A PemK/MazF-family toxin from Bacteria poses a mixed chemical problem: greasy strand surface, a loop rich in proline and phenylalanine, and scattered charges, all within reach of one small binder. Toxins of this family typically act by cutting RNA. The binder is a nanobody, a single antibody domain that reaches its target mainly through three loops, CDR1 to CDR3. Every structure and outcome below is computed from a model's view of the interface; nothing has been measured.

Target sequence: MTNFNFGDVVLLPFPFTNQTNTKQRPAVIISSQIYNITRPDVVVMAITSKQKQDADPLTLKLKNWEIAGLLKQSCIKPVMATIEKNIIVKKLGHLPPEDLQPLEHLIQKVLGNAN

Starting nanobody: QVQLVESGGGSVQAGGSLRLSCAASGKLSGFLSVGWFRQAPGKEREGVAALSLLFDDTYYADSVKGRFTVSLDNAKNTVYLQMNSLKPEDTALYYCAAATQLFSSSGRSSGDVYWGQGTQVTVSA

The predicted pose of the binder on its target:
């Protein structure tokens, strides 16, 4: 019954364990409403708390990660995947507008066009 | 499509170490997960370690945390499992697997899963 929308932050499973520890495995939904309601899957971008390098133009630091339900300061990575809805553990939250607009720009930077 | 070939199994005394290799004969692009599973006689196959290509992170069953390390060598297209401080209960047939979707908490995947033939690890007391 959970509806998934663009900008939703979801928790993905840890392999080989049913227990959630103090570490999250989050992703943000980037697929459109029509995609999300008509298909068994959603498109996501991975979220990480690892900060190994300085400003990467294809990595977005979240300003309001705590409001979105994340446990740590986090970034959206330029890694996209299709994830079946039935493996999503739960919805952690939703990105506020301050992070949504930069996310839309990040998606445009990652995806090309047919010129 | 990928073919996976495991090697590096063998017999070792408890406390010893082994390094398993899993050579992929195709590109791992298009896969979200690679991992190691094991099956002891009379038991169900269980997940041991996984590397998520989506999160670029590693995961371990509780029974092997701190003792086993999974890694990927992109140049050789090979997945490794370093097994240290081995115990008799680690005795099993070890399989490499690659999946087009994420492994669930139970170690299942709804996507395509490609398996190797397995390599035997035997740990004597």
């Amino acid at each position: 019954m959970t509806n998934f929308n663009f900008g939703d932050v979801v928790l993905l499973p840890f392999p080989f364990t049913n227990q959630t520890n103090t570490k999250q495995r989050p992703a943000v939904i980037i697929s459109s409403q029509i995609y999300n309601i008509t298909r068994p899957d959603v498109v996501v971008m991975a979220i990480t708390s690892k900060q190994k390098q300085d400003a990467d133009p294809l990595t977005l630091k979240l300003k309001n990660w705590e409001i979105a339900g994340l446990l740590k300061q986090s970034c959206i990575k330029p890694v996209m995947a299709t994830i079946e809805k039935n493996i999503i553990v739960k919805k952690l939250g939703h990105l506020p507008p301050e992070d949504l607009q930069p996310l839309e720009h990040l998606i445009q930077k990652v995806l090309g066009n047919a010129n | 499509q990928v073919q996976l070939v495991e090697s590096g199994g063998g017999s070792v005394q408890a406390g010893g170490s082994l390094r398993l290799s899993c050579a992929a004969s195709g590109k791992l692009s298009g896969f979200l997960s690679v991992g190691w599973f094991r099956q002891a006689p009379g038991k169900e196959r269980e997940g041991v370690a996984a590397l998520s290509l989506l999160f670029d992170d590693t995961y371990y069953a509780d029974s092997v945390k701190g003792r086993f390390t999974v890694s990927l060598d992109n140049a050789k297209n090979t997945v490794y499992l370093q097994m240290n401080s081995l115990k008799p209960e680690d005795t099993a047939l070890y399989y490499c697997a690659a999946a087009t979707q994420l492994f669930s908490s139970s170690g299942r995947s709804s996507g395509d899963v490609y398996w190797g033939q397995g390599t035997q690890v035997t740990v004597s007391a």

Numbering runs sequentially along each chain as shown, not by an antibody scheme.

On the target, A46, V79, A81 and I83 offer a nonpolar strand surface. Beside it, the loop from L12 to T17 presents P13, F14, P15 and F16. R25, K50 and K77 supply positive charge, and E84 supplies negative charge. In the starting model, binder L54 and F55 (CDR2) cover the strand surface, with F55 also reaching L12 and R25. D57 (CDR2) pairs with K50, while Y59 (CDR2) lies against F14 and P15 and hydrogen-bonds to R25. From CDR3, Q101 hydrogen-bonds to the backbone of T82, L102 meets L12, I83 and I87, F103 covers P15, and S110 hydrogen-bonds to E84.

## Candidate 1: L53Y/F103L

With L53Y/F103L, this binder is predicted to grip the target worse than the starting design, which remains the running best. L53, in CDR2, has no steady target contact to lose, whereas F103, in CDR3, rests on target P15. The model finds no dependable placement for either new side chain. Leucine lacks the aromatic face that phenylalanine offers to proline, which may contribute, but the two mutations are not separated.

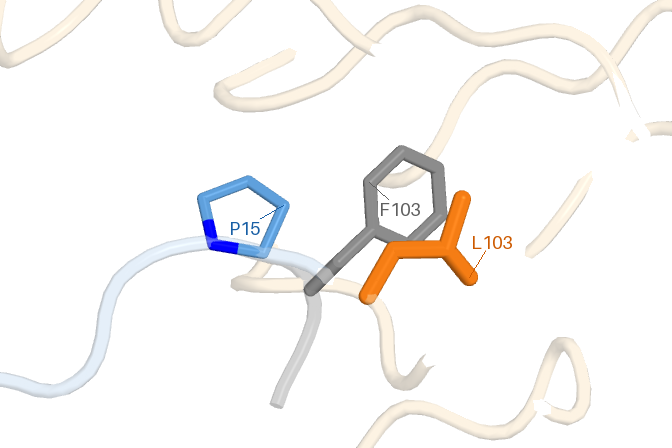
Close-up of F103L beside target P15, with the old side chain in gray, the new one in orange and the target's residues in blue. These views use one predicted model apiece and draw its polar contacts as dashes; a bond that most other predictions lack is treated as absent in the text.

## Candidate 2: F55Y/Y59M/S104A

Once F55Y/Y59M/S104A is introduced, the interaction between this binder and the target is predicted to strengthen, and all three mutations carry forward into the running best. In CDR2, Y55 keeps F55's contacts with L12, R25, P26 and A46, and its side chain adds hydrogen bonds to the backbone of R25 and P26. M59 still covers F14 and P15 but gives up Y59's contacts with R25. In CDR3, residue 104 touches the proline-rich loop only lightly before and after. The added polar contacts at Y55 are a plausible source of the gain, though the trio is untested apart.

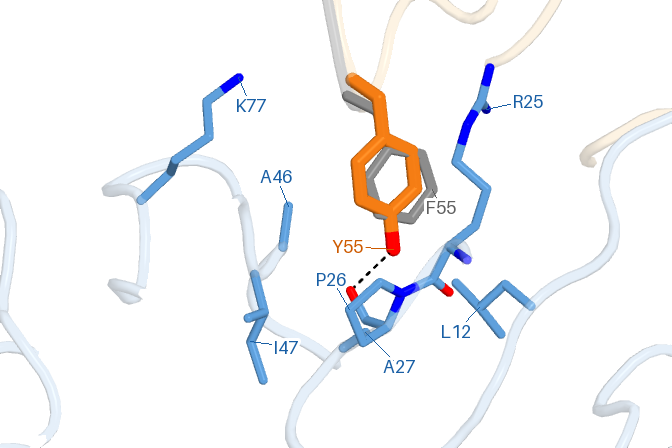
Close-up of F55Y, with target residues L12, R25, P26, A27, A46, I47 and K77.

## Candidate 3: S52D/F103Y/G111I

Upon S52D/F103Y/G111I, the complex with the target is predicted to form far less readily, so the running best stands. S52, in CDR2, hydrogen-bonds to target R25 in that design; F103 covers P15, and G111, also in CDR3, has no steady contact. The model cannot settle the mutated binder on the site. An aspartate near R25 might look favorable on charge alone, and tyrosine keeps an aromatic ring, so the old contacts do not explain so large a loss.

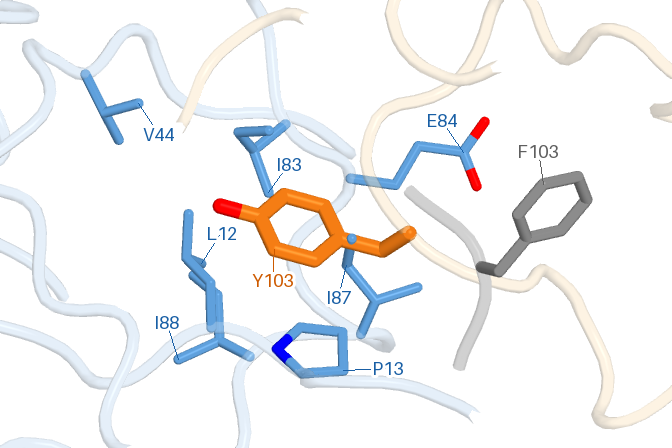
Close-up of F103Y, laid onto the earlier design's pose, with target residues L12, P13, V44, I83, E84, I87 and I88.

## Candidate 4: M59Y/L102R/A104S

Entry note: the M59Y/L102R/A104S variant of this binder is predicted to bind the target far less tightly than the running best, which is kept. Two mutations restore starting residues: Y59, where M59 covers F14 and P15, and S104, where A104 makes only slight contact. The third places arginine where L102, in CDR3, packs against L12 and I83. No reliable pose emerges. Burying a positive charge against those nonpolar side chains is a likely cost, although the mutations arrive together.

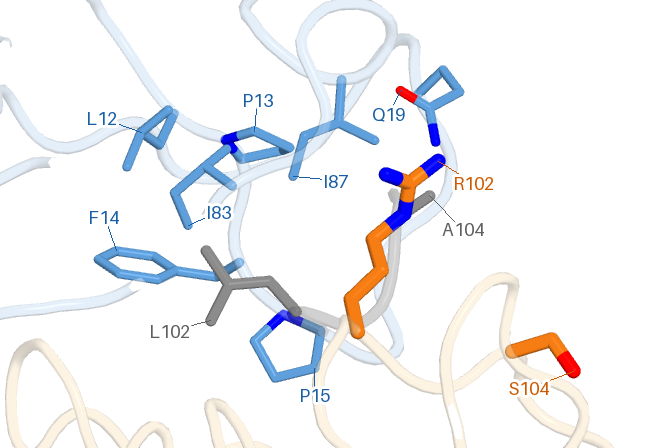
Close-up of L102R and A104S, with target residues L12, P13, F14, P15, Q19, I83 and I87.

## Candidate 5: Y55F/L102F/S110G

With Y55F/L102F/S110G, this binder is predicted to grip the target far worse, and the running best is unchanged. Y55 packs on L12, R25, P26 and A46 while hydrogen-bonding to the backbone of R25 and P26; L102 packs on L12 and I83; S110, in CDR3, hydrogen-bonds to E84. The new model gives no trustworthy arrangement. Phenylalanine at 55 and glycine at 110 both lack the hydroxyl used for those hydrogen bonds, a reasonable partial explanation that leaves the share of L102F unknown.

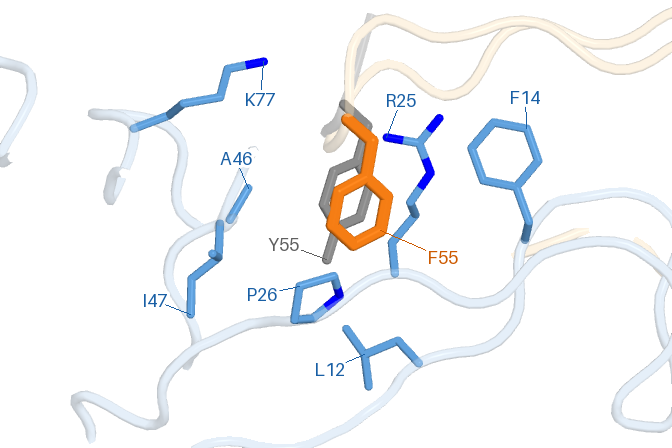
Close-up of Y55F, with target residues L12, F14, R25, P26, A46, I47 and K77.

## Candidate 6: L54K/M59Q

Once L54K/M59Q is introduced, the interaction between this binder and the target is predicted to weaken greatly, and neither mutation is kept. L54, in CDR2, sits against A46, V79 and A81, and M59 covers F14 and P15. With lysine and glutamine in their places, the model no longer commits to a pose. Both mutations put polar groups on nonpolar surface, which probably disfavors the contact, but their separate costs are unknown.

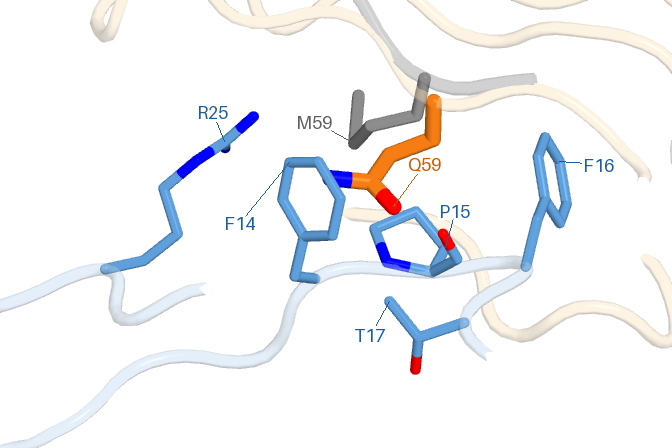
Close-up of M59Q, laid onto the earlier design's pose, with target residues F14, P15, F16, T17 and R25.

## Candidate 7: D57Y/F103Q

Upon D57Y/F103Q, the complex with the target is predicted to form less readily, and the running best stays in place. There, D57 in CDR2 forms a salt bridge with R25, and F103 covers P15. Y57 instead packs on F14 and R25, while Q103 moves to F16. The pose shifts: S33 gains contact with P15 and F16, and S52 with F14, but M59 loses P15 and S105 loses its backbone hydrogen bond with F16. Losing the negative charge opposite R25 may outweigh the new packing.

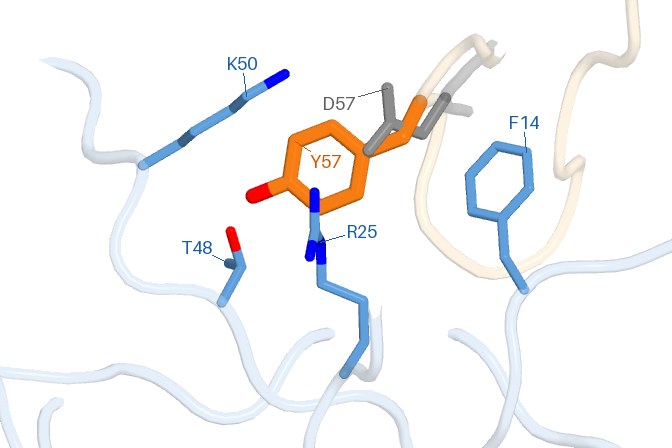
Close-up of D57Y, with target residues F14, R25, T48 and K50.

## Candidate 8: L54M/S110K

Entry note: the L54M/S110K variant of this binder is predicted to bind the target about as tightly as the running best, which is retained. M54 still packs on A46 and A81, exchanging V79 for L12. K110 gives up the serine's hydrogen bond to E84 and only grazes E84, N86 and I87. Methionine is nonpolar like leucine, which may be why the strand surface accepts it; lysine's charge is at least compatible with nearby E84.

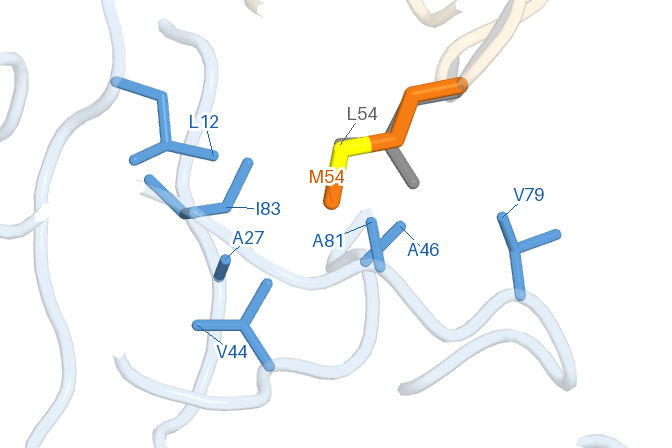
Close-up of L54M, with target residues L12, A27, V44, A46, V79, A81 and I83.

## Candidate 9: L102R/S110T

With L102R/S110T, this binder is predicted to grip the target far worse, and the running best goes on unchanged. L102 packs on L12 and I83, while S110 hydrogen-bonds to E84; the variant yields no pose to rely on. Threonine retains a hydroxyl, so its chemistry offers no obvious reason for failure. Arginine's charge among nonpolar neighbors is the likelier problem, in keeping with candidate 4, but neither candidate tests L102R alone.

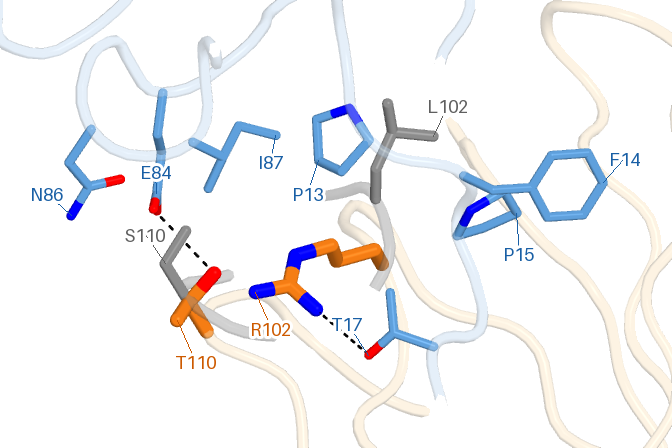
Close-up of L102R and S110T, with target residues P13, F14, P15, T17, E84, N86 and I87.

## Candidate 10: G107A/S110R

Once G107A/S110R is introduced, the interaction between this binder and the target is predicted to persist almost unaltered, and the running best is not replaced. G107, in CDR3, only brushes F16, and A107 makes no steady contact. R110 loses the hydrogen bond to E84 but remains lightly beside it, and S105 loses its backbone hydrogen bond with F16. Arginine's positive charge near E84 may offset part of what is lost.

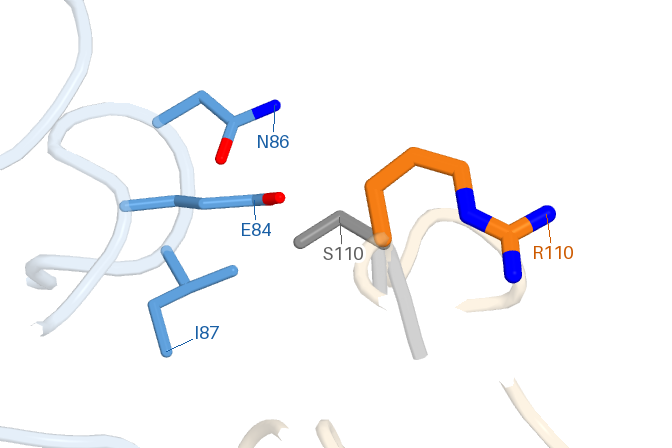
Close-up of S110R, with target residues E84, N86 and I87.

## Candidate 11: Y55S/D57N/S110T

Upon Y55S/D57N/S110T, the complex with the target is predicted to form far less readily, and the running best is retained. Y55 supplies both broad packing and hydrogen bonds to the backbone of R25 and P26, D57 pairs with R25, and S110 bonds to E84. None of the replacements has a dependable position. Serine is too small to match tyrosine's packing, and asparagine lacks aspartate's charge; either could contribute, and the combination cannot say how much.

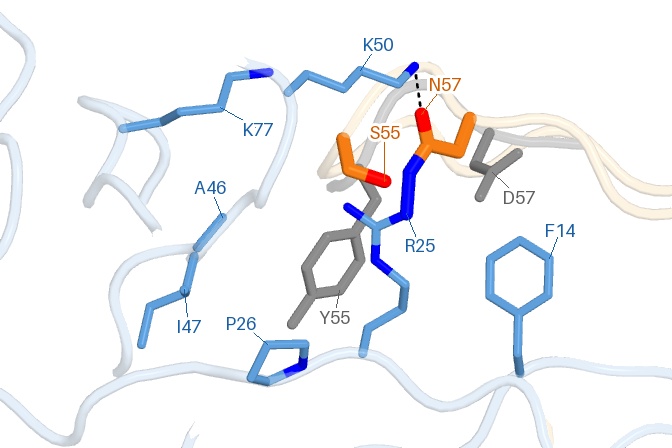
Close-up of Y55S and D57N, with target residues F14, R25, P26, A46, I47, K50 and K77.

## Candidate 12: S52R/T58K/F103L

Entry note: the S52R/T58K/F103L variant of this binder is predicted to bind the target far less tightly than the running best, which remains. S52 hydrogen-bonds to R25, T58 in CDR2 has no steady contact, and F103 covers P15. The model again fails to place the binder consistently. Arginine at 52 would bring like charge toward R25, a plausible penalty, though the other two mutations may share it.

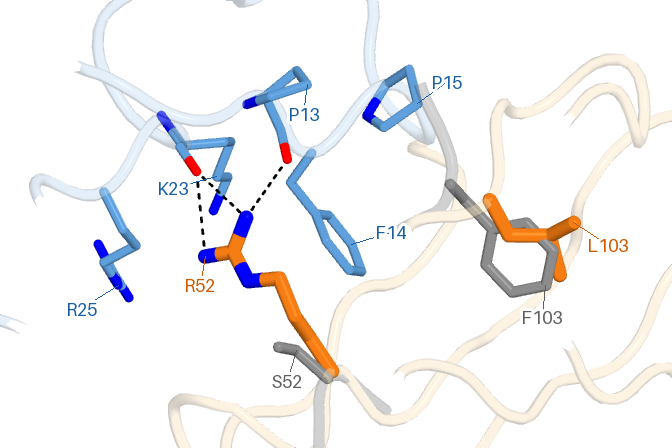
Close-up of S52R and F103L, with target residues P13, F14, P15, K23 and R25.

## Candidate 13: Y55F/Q101T

With Y55F/Q101T, this binder is predicted to grip the target far worse, and neither mutation is carried forward. Y55 contributes packing and hydrogen bonds to the backbone of R25 and P26; Q101, in CDR3, hydrogen-bonds to the backbone of T82. No convincing pose survives. Y55F removes a hydroxyl, and threonine is shorter than glutamine, so polar contacts may be lost at both places. Yet the starting design holds a pose with F55, so that residue alone need not be prohibitive.

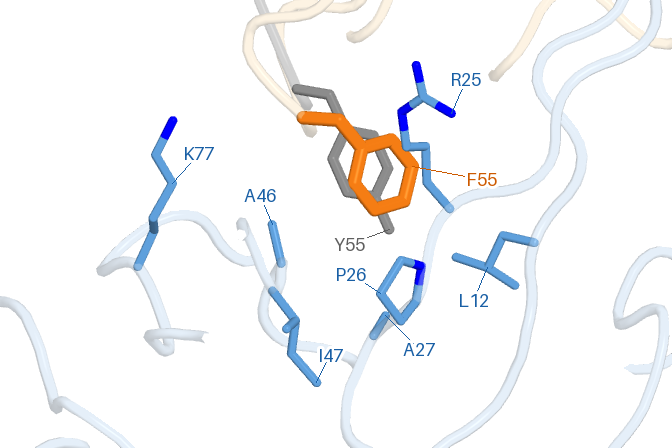
Close-up of Y55F, with target residues L12, R25, P26, A27, A46, I47 and K77.

## Candidate 14: D57R/G111S

Once D57R/G111S is introduced, the interaction between this binder and the target is predicted to weaken, leaving the running best as it is. D57's salt bridge with R25 disappears; R57 packs on F14 and K50 but brings positive charge close to both R25 and K50. S111, like G111, has no steady contact. M59 gains F16, while S105 loses its backbone hydrogen bond there and binder D112 comes near like-charged E84. Charge repulsion is the most direct inference.

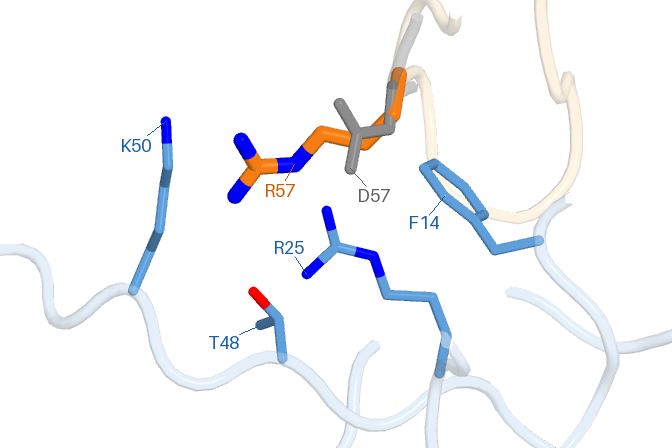
Close-up of D57R, with target residues F14, R25, T48 and K50.

## Candidate 15: S52A/G107Y

Upon S52A/G107Y, the complex with the target is predicted to form less readily, and the running best holds. A52 packs on F14 but cannot keep serine's hydrogen bond to R25. Y107 finds no steady contact. Elsewhere, M59 gains F16 and N21, and Y55 gains a backbone hydrogen bond to K77, while Q101 loses the backbone of T82 and S105 that of F16. The lost polar contacts may outweigh the gains.

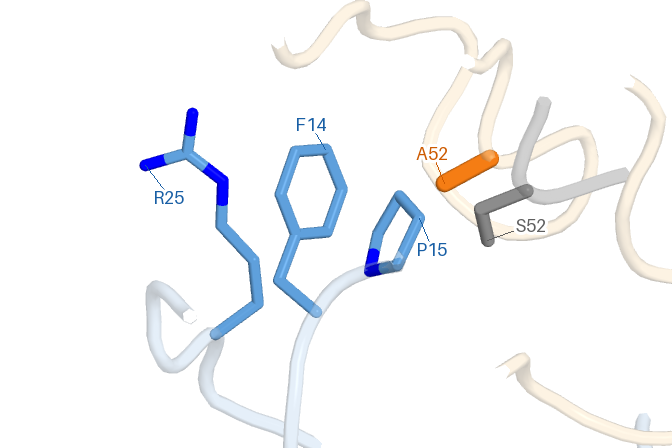
Close-up of S52A, with target residues F14, P15 and R25.

## Candidate 16: Y55R/L102F/S110D

Entry note: the Y55R/L102F/S110D variant of this binder is predicted to bind the target far less tightly than the running best, which is kept. Y55 packs around R25 and bonds to nearby backbone, L102 meets L12 and I83, and S110 bonds to E84. The mutated binder has no credible pose. Arginine faces R25 and aspartate faces E84, so like charges at two places may explain part of the loss; the effect of L102F remains unresolved.

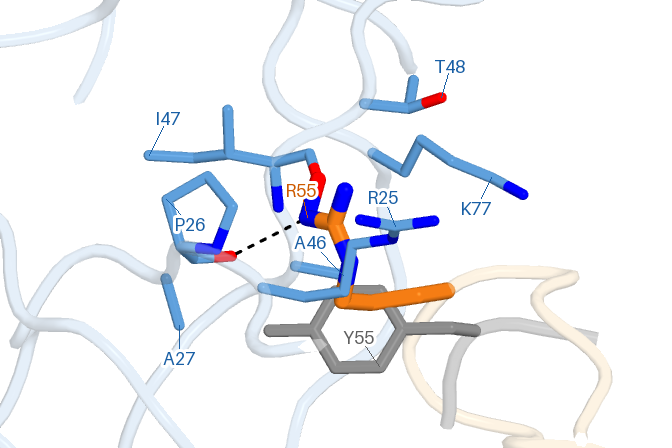
Close-up of Y55R, with target residues R25, P26, A27, A46, I47, T48 and K77.

## Candidate 17: L102P/G111Y

With L102P/G111Y, this binder is predicted to grip the target far better, and both mutations enter the running best. P102 keeps contact with I83, gives up L12, and gains P13 and I87. Y111 also packs on I87, where G111 had no steady contact. Q101 newly packs on I83, while Y55 loses its packing on P26. More nonpolar and aromatic contact around I87 is a plausible reason, but the two mutations are not tested separately.

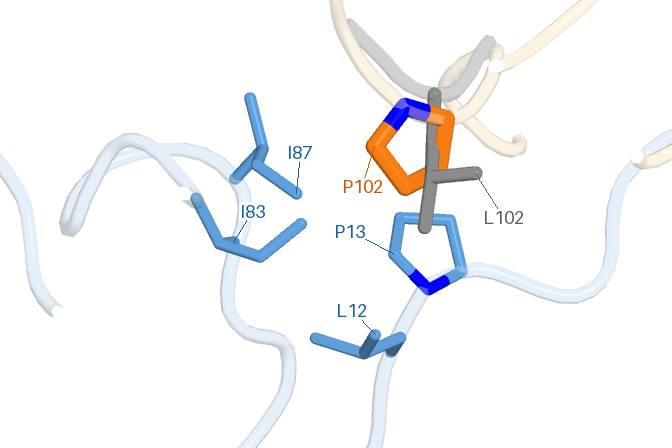
Close-up of L102P, with target residues L12, P13, I83 and I87.

## The overall best

The last running best is the overall best, predicted to bind far better than the start. It carries F55Y, Y59M, L102P, S104A and G111Y, and its modelled interface is moderately confident.

Final nanobody: QVQLVESGGGSVQAGGSLRLSCAASGKLSGFLSVGWFRQAPGKEREGVAALSLLYDDTMYADSVKGRFTVSLDNAKNTVYLQMNSLKPEDTALYYCAAATQPFASSGRSSYDVYWGQGTQVTVSA

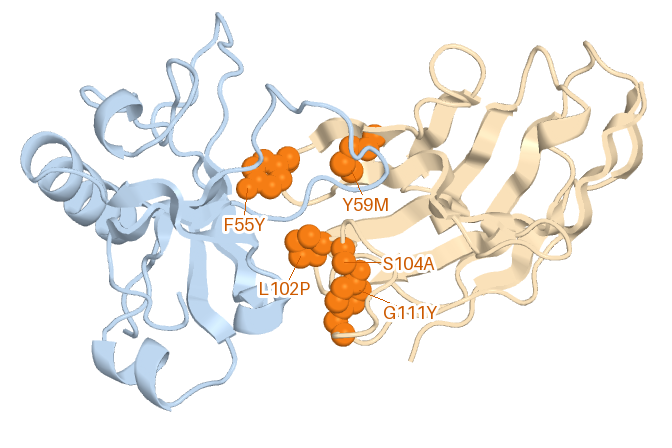
The whole final complex, with the target in pale blue, the binder in pale orange and the side chains that differ from the start as orange spheres.

## What this target wants from a binder

The predictions favor a nonpolar side chain at 54 against A46, V79 and A81: leucine serves, methionine appears tolerated, and lysine coincides with a large loss. At 55, they favor tyrosine, which combines packing with hydrogen bonds to the backbone of R25 and P26. Methionine at 59 suits F14 and P15 in the best design, although the starting tyrosine also supports a pose.

Negative charge at 57 suits the basic patch; tyrosine, asparagine and arginine there all accompany losses. Serine at 52 is the safer choice beside R25, since alanine, aspartate and arginine all accompany losses too. In CDR3, glutamine at 101 and phenylalanine at 103 are worth keeping, as every candidate that changes either fares worse.

Near I83 and I87, the favored pair is proline at 102 with tyrosine at 111. Arginine or phenylalanine at 102 is best avoided, with the caution that each was tried only in company. At 110, serine can bond to E84, yet lysine and arginine appear tolerable; aspartate risks repulsion. Because every candidate combines mutations, these are preferences for whole combinations more firmly than verdicts on single residues.